A methionine on one of the target's strands lay against three side chains of the starting nanobody, making it one of the busiest spots in the interface. The target was a DUF995 domain-containing protein from Paracoccaceae, possibly just one domain of it. All structures and binding effects here were computed, and none has been tested by experiment.

Target sequence: MRISFLAFLLTAATLAAAEETPVSTETFRAYAEGWTLYFEEDGEPFGAEAFRRDGTVTWKPEGGPCIDGVWGGDETGRICFLYPEAMACWRITRDGDGKIARMEDGSLEIRIVGRDRRPLVCGDEPAI

Starting nanobody: EVQLVESGGGLVQTGGSLRLSCTASGSISSFNVIGWYRQVPGTQYELVAGISDDGSIYYEDSVKGRFTISRDNAKNTLYLQMNSLKPEDTGMYYCAGVGPGDPRNSWGQGTQVTVSS

Backbone model:
């Protein structure tokens, strides 16, 4: 006897329905404060961001210099940053074990792939 | 749509003080982050100071201890108190921020600060 069509459809539907859920500002703050977060775009290193408990941040783009800024979020889960030459807002979603950050203007999607307690290295000098 | 209007710029001697104001046409508390940028002619914009809606504050290293950013939600105004001014502080100062009303670019028209030797 073959497995019923309904059982096969129910299994596929339950797996597909759990793709992404929103991350609140409160949840993101608890995740990020005191950590350095690492980002990828399309599986390639994009940069790292150190979040300090006073709400200041340092961004180091892959292959680039550190830049300092400030961030805040609202009750809708909008996460906004000011940097020397940029200001932008993002929304965070959970995607399985990972997190996706999407810029609100639609121009950029990046993945948070990890975090640690290490400070950013802001020089480009080799170890002596 | 929130519009920002800067005022309080002018000509001042080295070591002098100025207070910049930025008034919002809507609620300034609608900005998740808002700050002061400056541009010296022929250069890129730099973020001088920023403040988030929860009160977190950023200063550029060259202005720490001399400049103070503050937000008065009741007066719908962002301030930059600038003390111990140097010729290097000369530039056009802009109020700019992001939030729900204009998520990318609320940007004022600027106010000129000129610090004479």
């Amino acid at each position: 006897m073959r497995i019923s069509f309904l059982a096969f459809l129910l299994t596929a539907a339950t797996l597909a329905a759990a793709e992404e859920t929103p991350v609140s500002t409160e949840t993101f703050r608890a995740y990020a404060e005191g950590w350095t977060l690492y980002f990828e775009e399309d599986g390639e290193p994009f940069g790292a961001e150190a979040f300090r408990r006073d709400g200041t941040v340092t961004w180091k783009p892959e292959g680039g210099p550190c830049i300092d800024g400030v961030w805040g979020g609202d009750e809708t889960g909008r996460i906004c940053f000011l940097y020397p030459e940029a200001m932008a807002c993002w929304r965070i979603t959970r995607d399985g074990d990972g997190k996706i950050a999407r810029m609100e203007d639609g121009s950029l999607e990046i993945r948070i792939v990890g975090r640690d307690r290490r400070p950013l290295v802001c020089g480009d000098e080799p170890a002596i | 749509e929130v519009q920002l209007v800067e005022s309080g710029g002018g000509l001042v001697q080295t070591g002098g003080s100025l207070r910049l104001s930025c008034t919002a046409s809507g609620s300034i508390s609608s900005f998740n982050v808002i700050g002061w940028y400056r541009q010296v002619p022929g250069t890129q914009y730099e973020l001088v100071a920023g403040i988030s809606d929860d009160g977190s504050i950023y200063y550029e290293d060259s202005v720490k201890g001399r400049f103070t950013i503050s937000r008065d939600n009741a007066k719908n105004t962002l301030y930059l108190q600038m003390n111990s001014l140097k010729p290097e502080d000369t530039g056009m100062y802009y109020c700019a921020g992001v939030g729900p009303g204009d998520p990318r670019n609320s940007w004022g028209q600027g106010t000129q600060v000129t610090v004479s030797s």

That methionine was the target's Met87. Numbering runs sequentially along each chain, without an antibody scheme. Every edit was made to the nanobody, starting from the best design so far, called the incumbent.

The first variant, V33D, replaced a CDR1 valine that rested on the target's Trp71, Cys80, Phe81 and Leu82. It was predicted to perform far worse than the incumbent, and no reliable pose emerged. Burying a carboxylate in such a greasy patch probably cost too much.

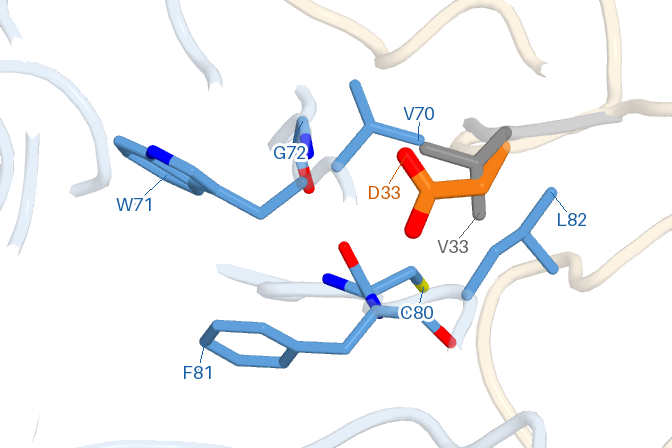
V33D laid onto the earlier pose near target Trp71, Cys80 and Leu82, with the old side chain gray, the new one orange and the target blue. Only one of the repeated predictions is pictured each time, with dashes for its possible hydrogen bonds; a bond that most other predictions lack is treated as absent in the text.

N32L/V33P/P100L changed that valine along with Asn32, which touched target Cys80, and Pro100 in CDR3, which touched target Arg78. This variant was expected to roughly equal the incumbent. Leu32 shifted to the target's Gly73 and Asp74, Leu100 made little contact, and Pro33 kept most of valine's partners. Proline may have passed because it is also compact and nonpolar.

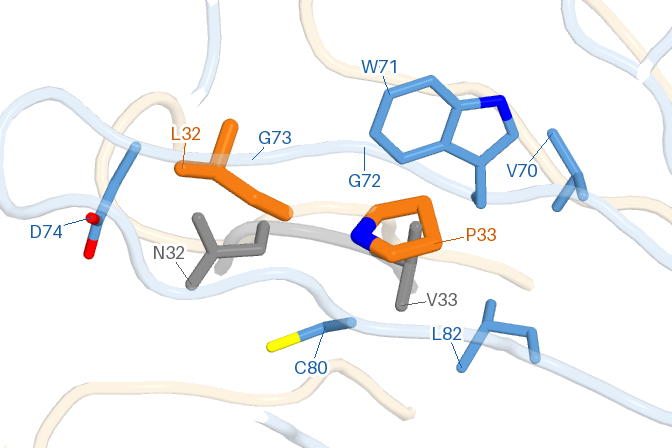
V33P and N32L near target Trp71, Gly73, Asp74 and Cys80.

N32D/G50W altered Asn32 and a CDR2 glycine that grazed the target's Val70 and Leu82. The predicted effect was much weaker binding, with no dependable pose. Aspartate may have been repelled by target Asp74, or tryptophan may have lacked room.

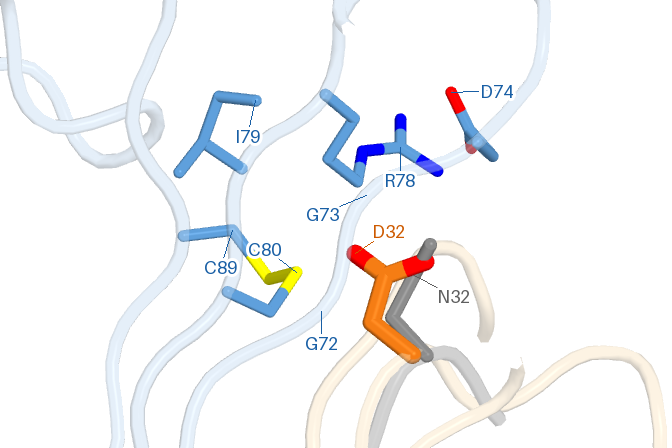
N32D laid onto the earlier pose near target Asp74, Arg78 and Cys80.

G50R/I57L/Y58H stayed within CDR2, where Gly50 and Ile57 only brushed the target and Tyr58 lay along its strand from Asp68 to Val70. Modelled affinity dropped sharply, and the complex could not be placed with confidence. Crowding at position 50 was again plausible, as was the loss of tyrosine's broad ring.

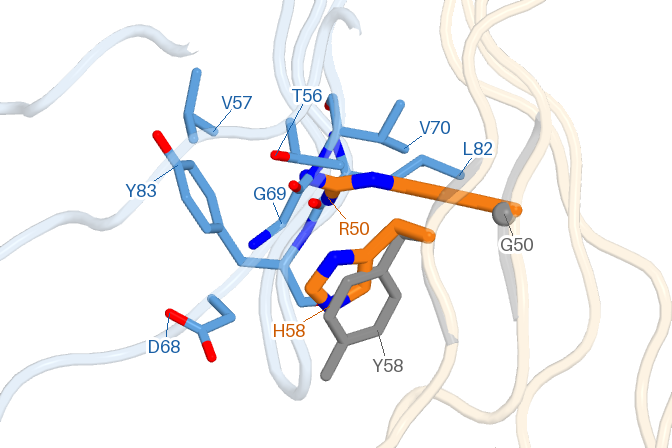
Y58H and G50R laid onto the earlier pose near target Asp68, Val70 and Leu82.

G99L/P100S replaced a CDR3 glycine that skimmed the target's Arg78 and Cys89, plus the proline resting on Arg78. Predicted affinity went down. The backbone of Leu99 hydrogen-bonded to target Arg78 and Ser100 bonded to target Asp74, so the new contacts did not explain the loss.

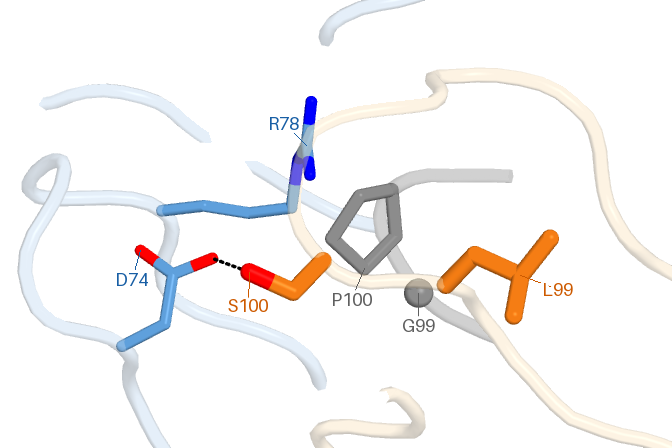
P100S and G99L beside target Asp74 and Arg78.

V33F put an aromatic ring in place of the valine on the target's Trp71 and Leu82 patch. In the model it performed far worse than the incumbent and found no convincing pose. Greasiness alone was apparently not enough, and the ring was probably too large.

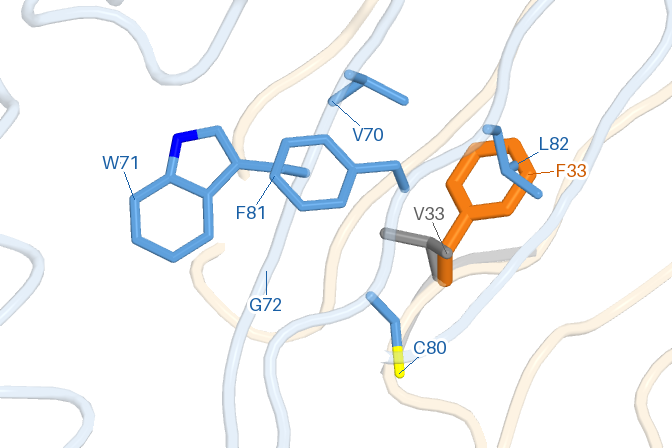
V33F laid onto the earlier pose near target Trp71, Cys80 and Leu82.

N32M swapped only the asparagine against target Cys80. The variant was expected to fall short of the incumbent. Met32 spread across the target's Gly73, Asp74, Arg78 and Cys80, while the nanobody's Pro100 lost its hold on Arg78. The long, flexible side chain may have displaced one contact to make others.

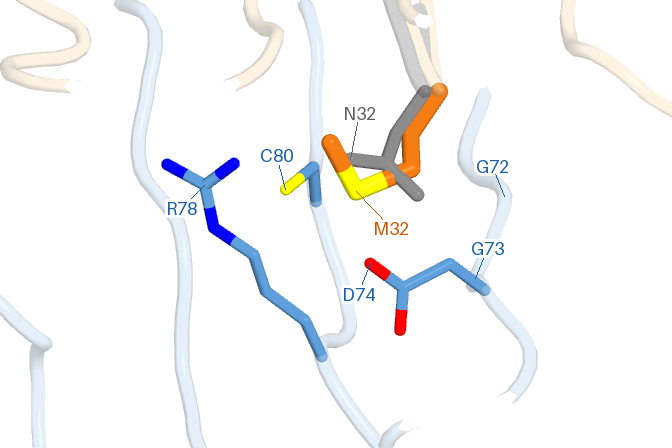
N32M among target Gly73, Asp74, Arg78 and Cys80.

V33Y/D53T/G99W changed the well-packed Val33 and two peripheral residues, Asp53 near target Gly72 to Asp74 and Gly99 near target Arg78. Binding was predicted to become much weaker, and the pose was uncertain. Since phenylalanine alone had done as much at position 33, tyrosine was the main suspect.

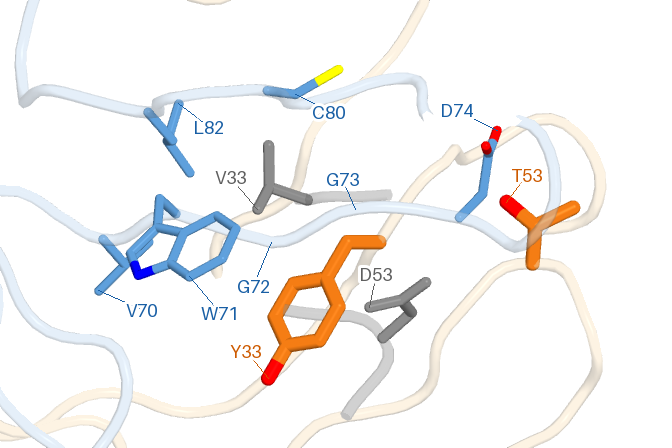
V33Y and D53T near target Trp71, Gly73 and Leu82.

S56A/V98F replaced a CDR2 serine that hydrogen-bonded to the backbone of target Asp54 and a CDR3 valine on the target's Met87 and Cys89. Computed affinity rose substantially, and this variant became the incumbent. Ala56 gave up the bond but stayed on target Gly55, while Phe98 covered target Cys80, Met87, Ala88 and Cys89. Framework residues Tyr37 and Leu47 gained hydrogen bonds to the target backbone at Ala86 and Pro84. The ring probably filled a hydrophobic surface that valine had only partly covered, although neither edit was tried alone.

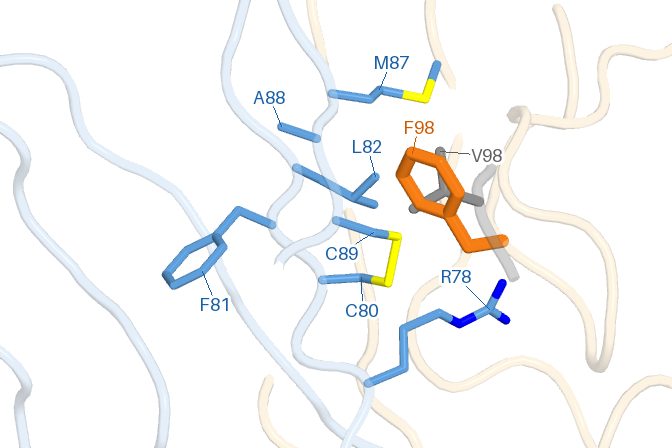
V98F against target Cys80, Met87, Ala88 and Cys89.

S52T added a methyl group to a CDR2 serine that lightly touched the target's Val70, Trp71 and Gly72. Predicted affinity fell steeply. Thr52 pressed on target Val70, and the nanobody's Asn32 lost contact with target Gly73. The branch may have pushed the loops off the strand, though these shifts were small for so large a loss.

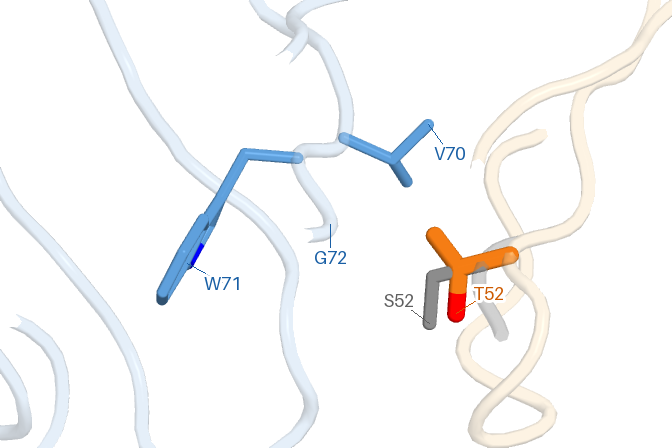
S52T beside target Val70, Trp71 and Gly72.

V33L lengthened the valine, which now sat on the target's Trp71, Cys80 and Leu82. It was predicted to perform worse than the incumbent. Leu33 also reached target Val70 and Phe81, but neighbouring Asn32 left target Cys80 and bonded to the backbone of target Gly72. Even one extra carbon seemed to disturb the fit.

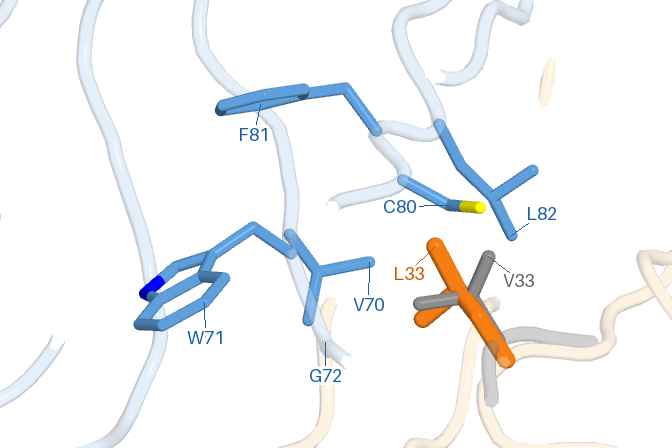
V33L among target Val70, Trp71, Cys80, Phe81 and Leu82.

Y58R/G99S/N105M changed the tyrosine along target Asp68 to Val70, the glycine whose backbone now bonded to target Arg78, and a CDR3 asparagine on target Met87. The variant was expected to fall far short of the incumbent. All three kept their partners, and Arg58 even bonded to the backbone of target Asp68, but the nanobody's Tyr37 lost its bond to target Ala86. Arginine may have been a poor substitute for a flat ring, though the cause could not be isolated.

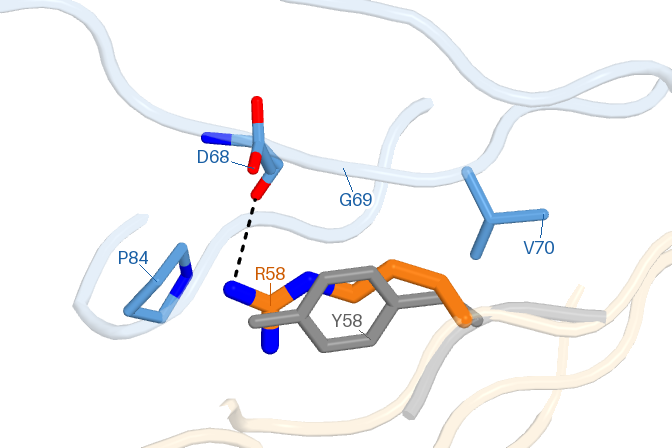
Y58R near target Asp68, Gly69, Val70 and Pro84.

V33L/P103S again replaced the valine on the hydrophobic patch, this time with a CDR3 proline that touched target Glu104. The predicted effect was weaker binding. Leu33 repeated its earlier rearrangement and Ser103 hardly reached the target, so the serine offered no evident rescue.

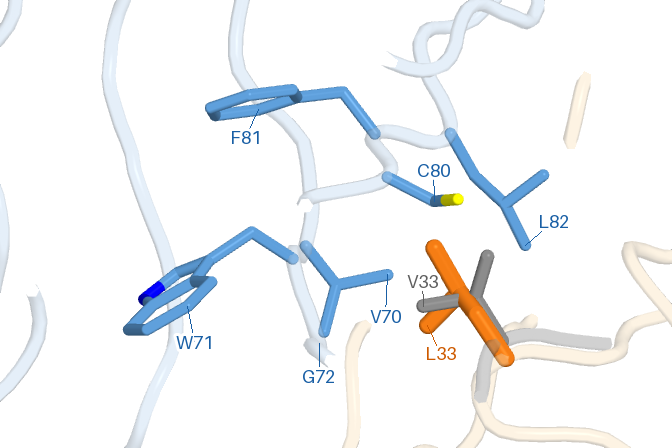
V33L near target Trp71, Cys80 and Leu82.

D54R reversed the charge of a CDR2 aspartate that formed a salt bridge with the target's helical Arg29. Modelled affinity increased, and the variant took over as incumbent. Arg54 lay against target Arg29 despite their like charges, and the nanobody's Val33 picked up target Val70. Arginines can stack, and a positive charge might suit this acidic target overall, but the contacts did not clearly account for the gain.

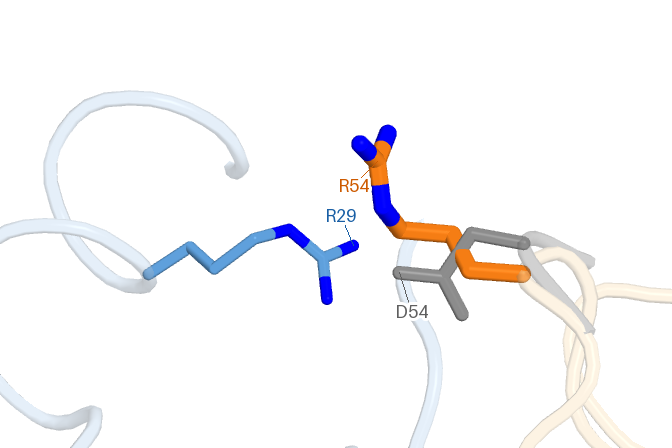
D54R beside target Arg29.

D53N/D102S removed two negative charges, one loosely near the target's Arg29, Gly72 and Gly73, the other on a CDR3 residue whose backbone bonded to target Arg78. Predicted affinity stayed about the same, so the incumbent remained. Asn53 bonded to the backbone of target Gly73, and Ser102 kept the Arg78 bond, which needed no particular side chain. Neither charge appeared essential.

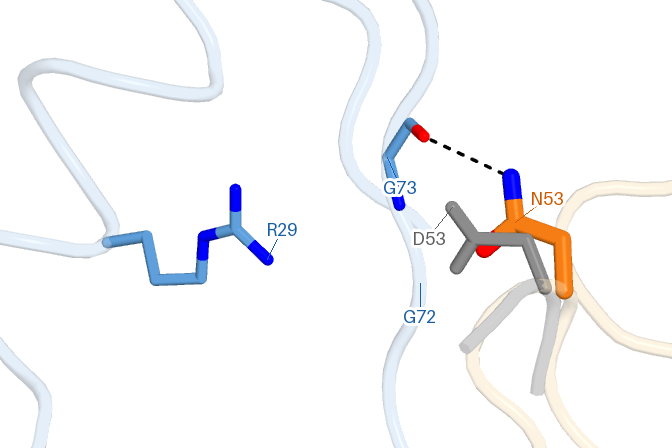
D53N near target Arg29, Gly72 and Gly73.

P100S on its own replaced a proline that by now only grazed target Arg78. It was predicted to perform on par with the incumbent. Ser100 stayed at the fringe of the target's Asp74 and Arg78, probably too loosely engaged to matter.

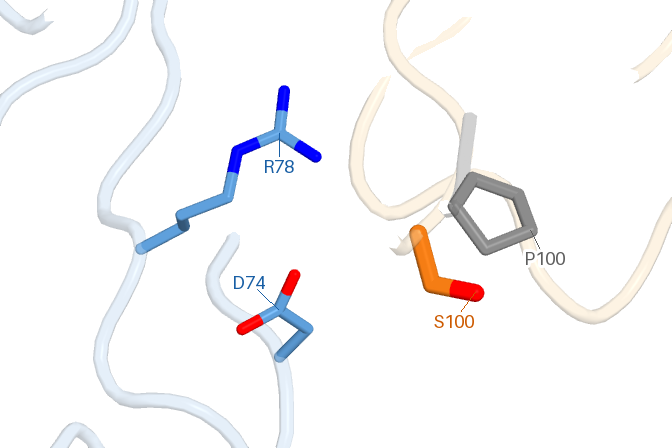
P100S near target Asp74 and Arg78.

V33A trimmed the valine touching the target's Val70, Trp71, Cys80 and Leu82. The variant was expected to bind less well than the incumbent. Ala33 retained only Leu82, and the nanobody's Tyr37 lost its bond to target Ala86. Alanine apparently underfilled a space that larger residues had crowded.

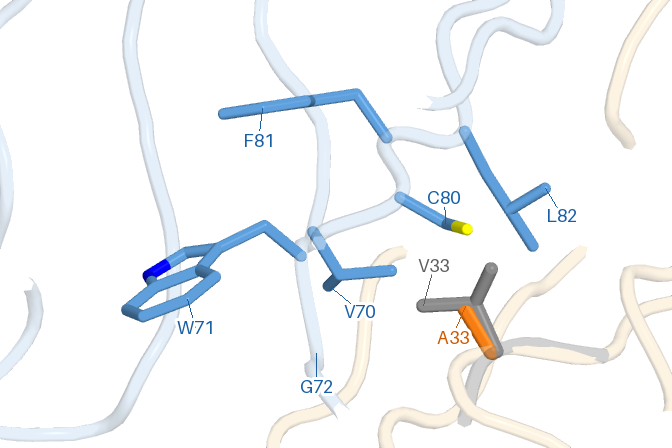
V33A near target Val70, Trp71, Cys80 and Leu82.

N32I/G99S/P100S changed the asparagine on the target's Gly72, Gly73 and Cys80, together with the glycine and proline beside target Arg78. Binding was predicted to strengthen, and the edits were kept. Ile32 held asparagine's partners and added target Asp74 and Arg78, Ser99 preserved the backbone bond to Arg78, and Ser100 hydrogen-bonded to Asp74. A compact, branched residue may have suited position 32 better than methionine had. P100S alone had been neutral, but the credit could not be assigned to any single edit.

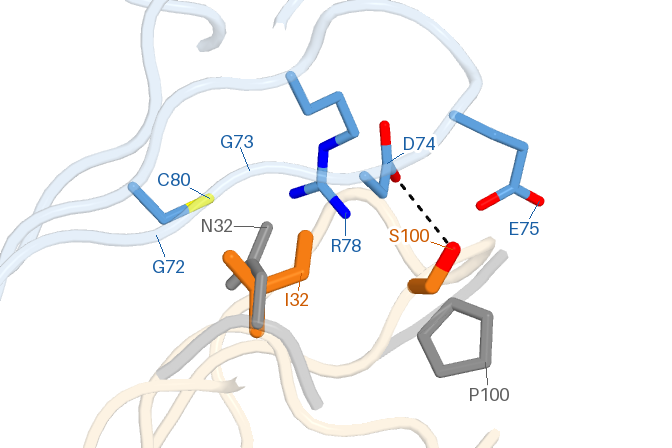
N32I and P100S near target Gly73, Asp74, Arg78 and Cys80.

The best design overall carried N32I/D54R/S56A/V98F/G99S/P100S. It was predicted to bind far better than the starting nanobody, through a confidently modelled interface.

Final nanobody: EVQLVESGGGLVQTGGSLRLSCTASGSISSFIVIGWYRQVPGTQYELVAGISDRGAIYYEDSVKGRFTISRDNAKNTLYLQMNSLKPEDTGMYYCAGFSSGDPRNSWGQGTQVTVSS

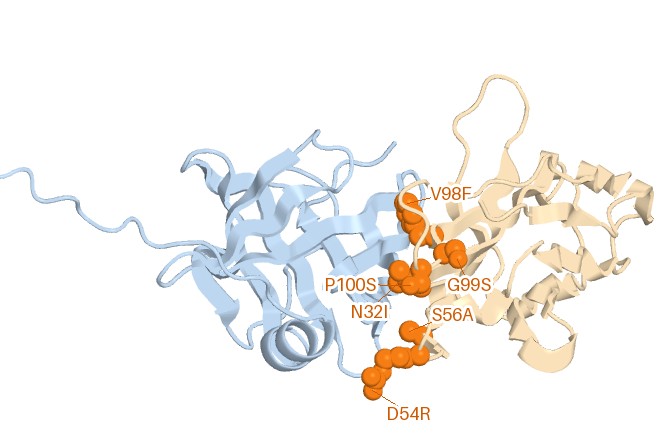
The final complex, with the target pale blue, the nanobody pale orange and side chains that differ from the start as orange spheres.

For this target, the predictions favored a closely fitted hydrophobic core. That meant a valine-sized residue at nanobody position 33 against target Trp71, Cys80 and Leu82, and phenylalanine at 98 over target Cys80, Met87 and Cys89, the latter supported only together with Ala56. Around that core, the nanobody's Tyr37 and Leu47 held the target backbone, Trp107 rested on target Met87, and Tyr58 covered target Asp68 and Gly69.

At the rim, the models preferred arginine to aspartate at nanobody position 54, and favored Ile32, Ser99 and Ser100 as a set around the target's Asp74 and Arg78. They argued against making position 33 acidic, larger or smaller, and against threonine at 52 or methionine at 32. Enlarging Gly50 or replacing Tyr58 also looked risky, although those edits were only tried in combinations. Extra contacts alone were a poor guide, since several variants gained them and still lost predicted affinity.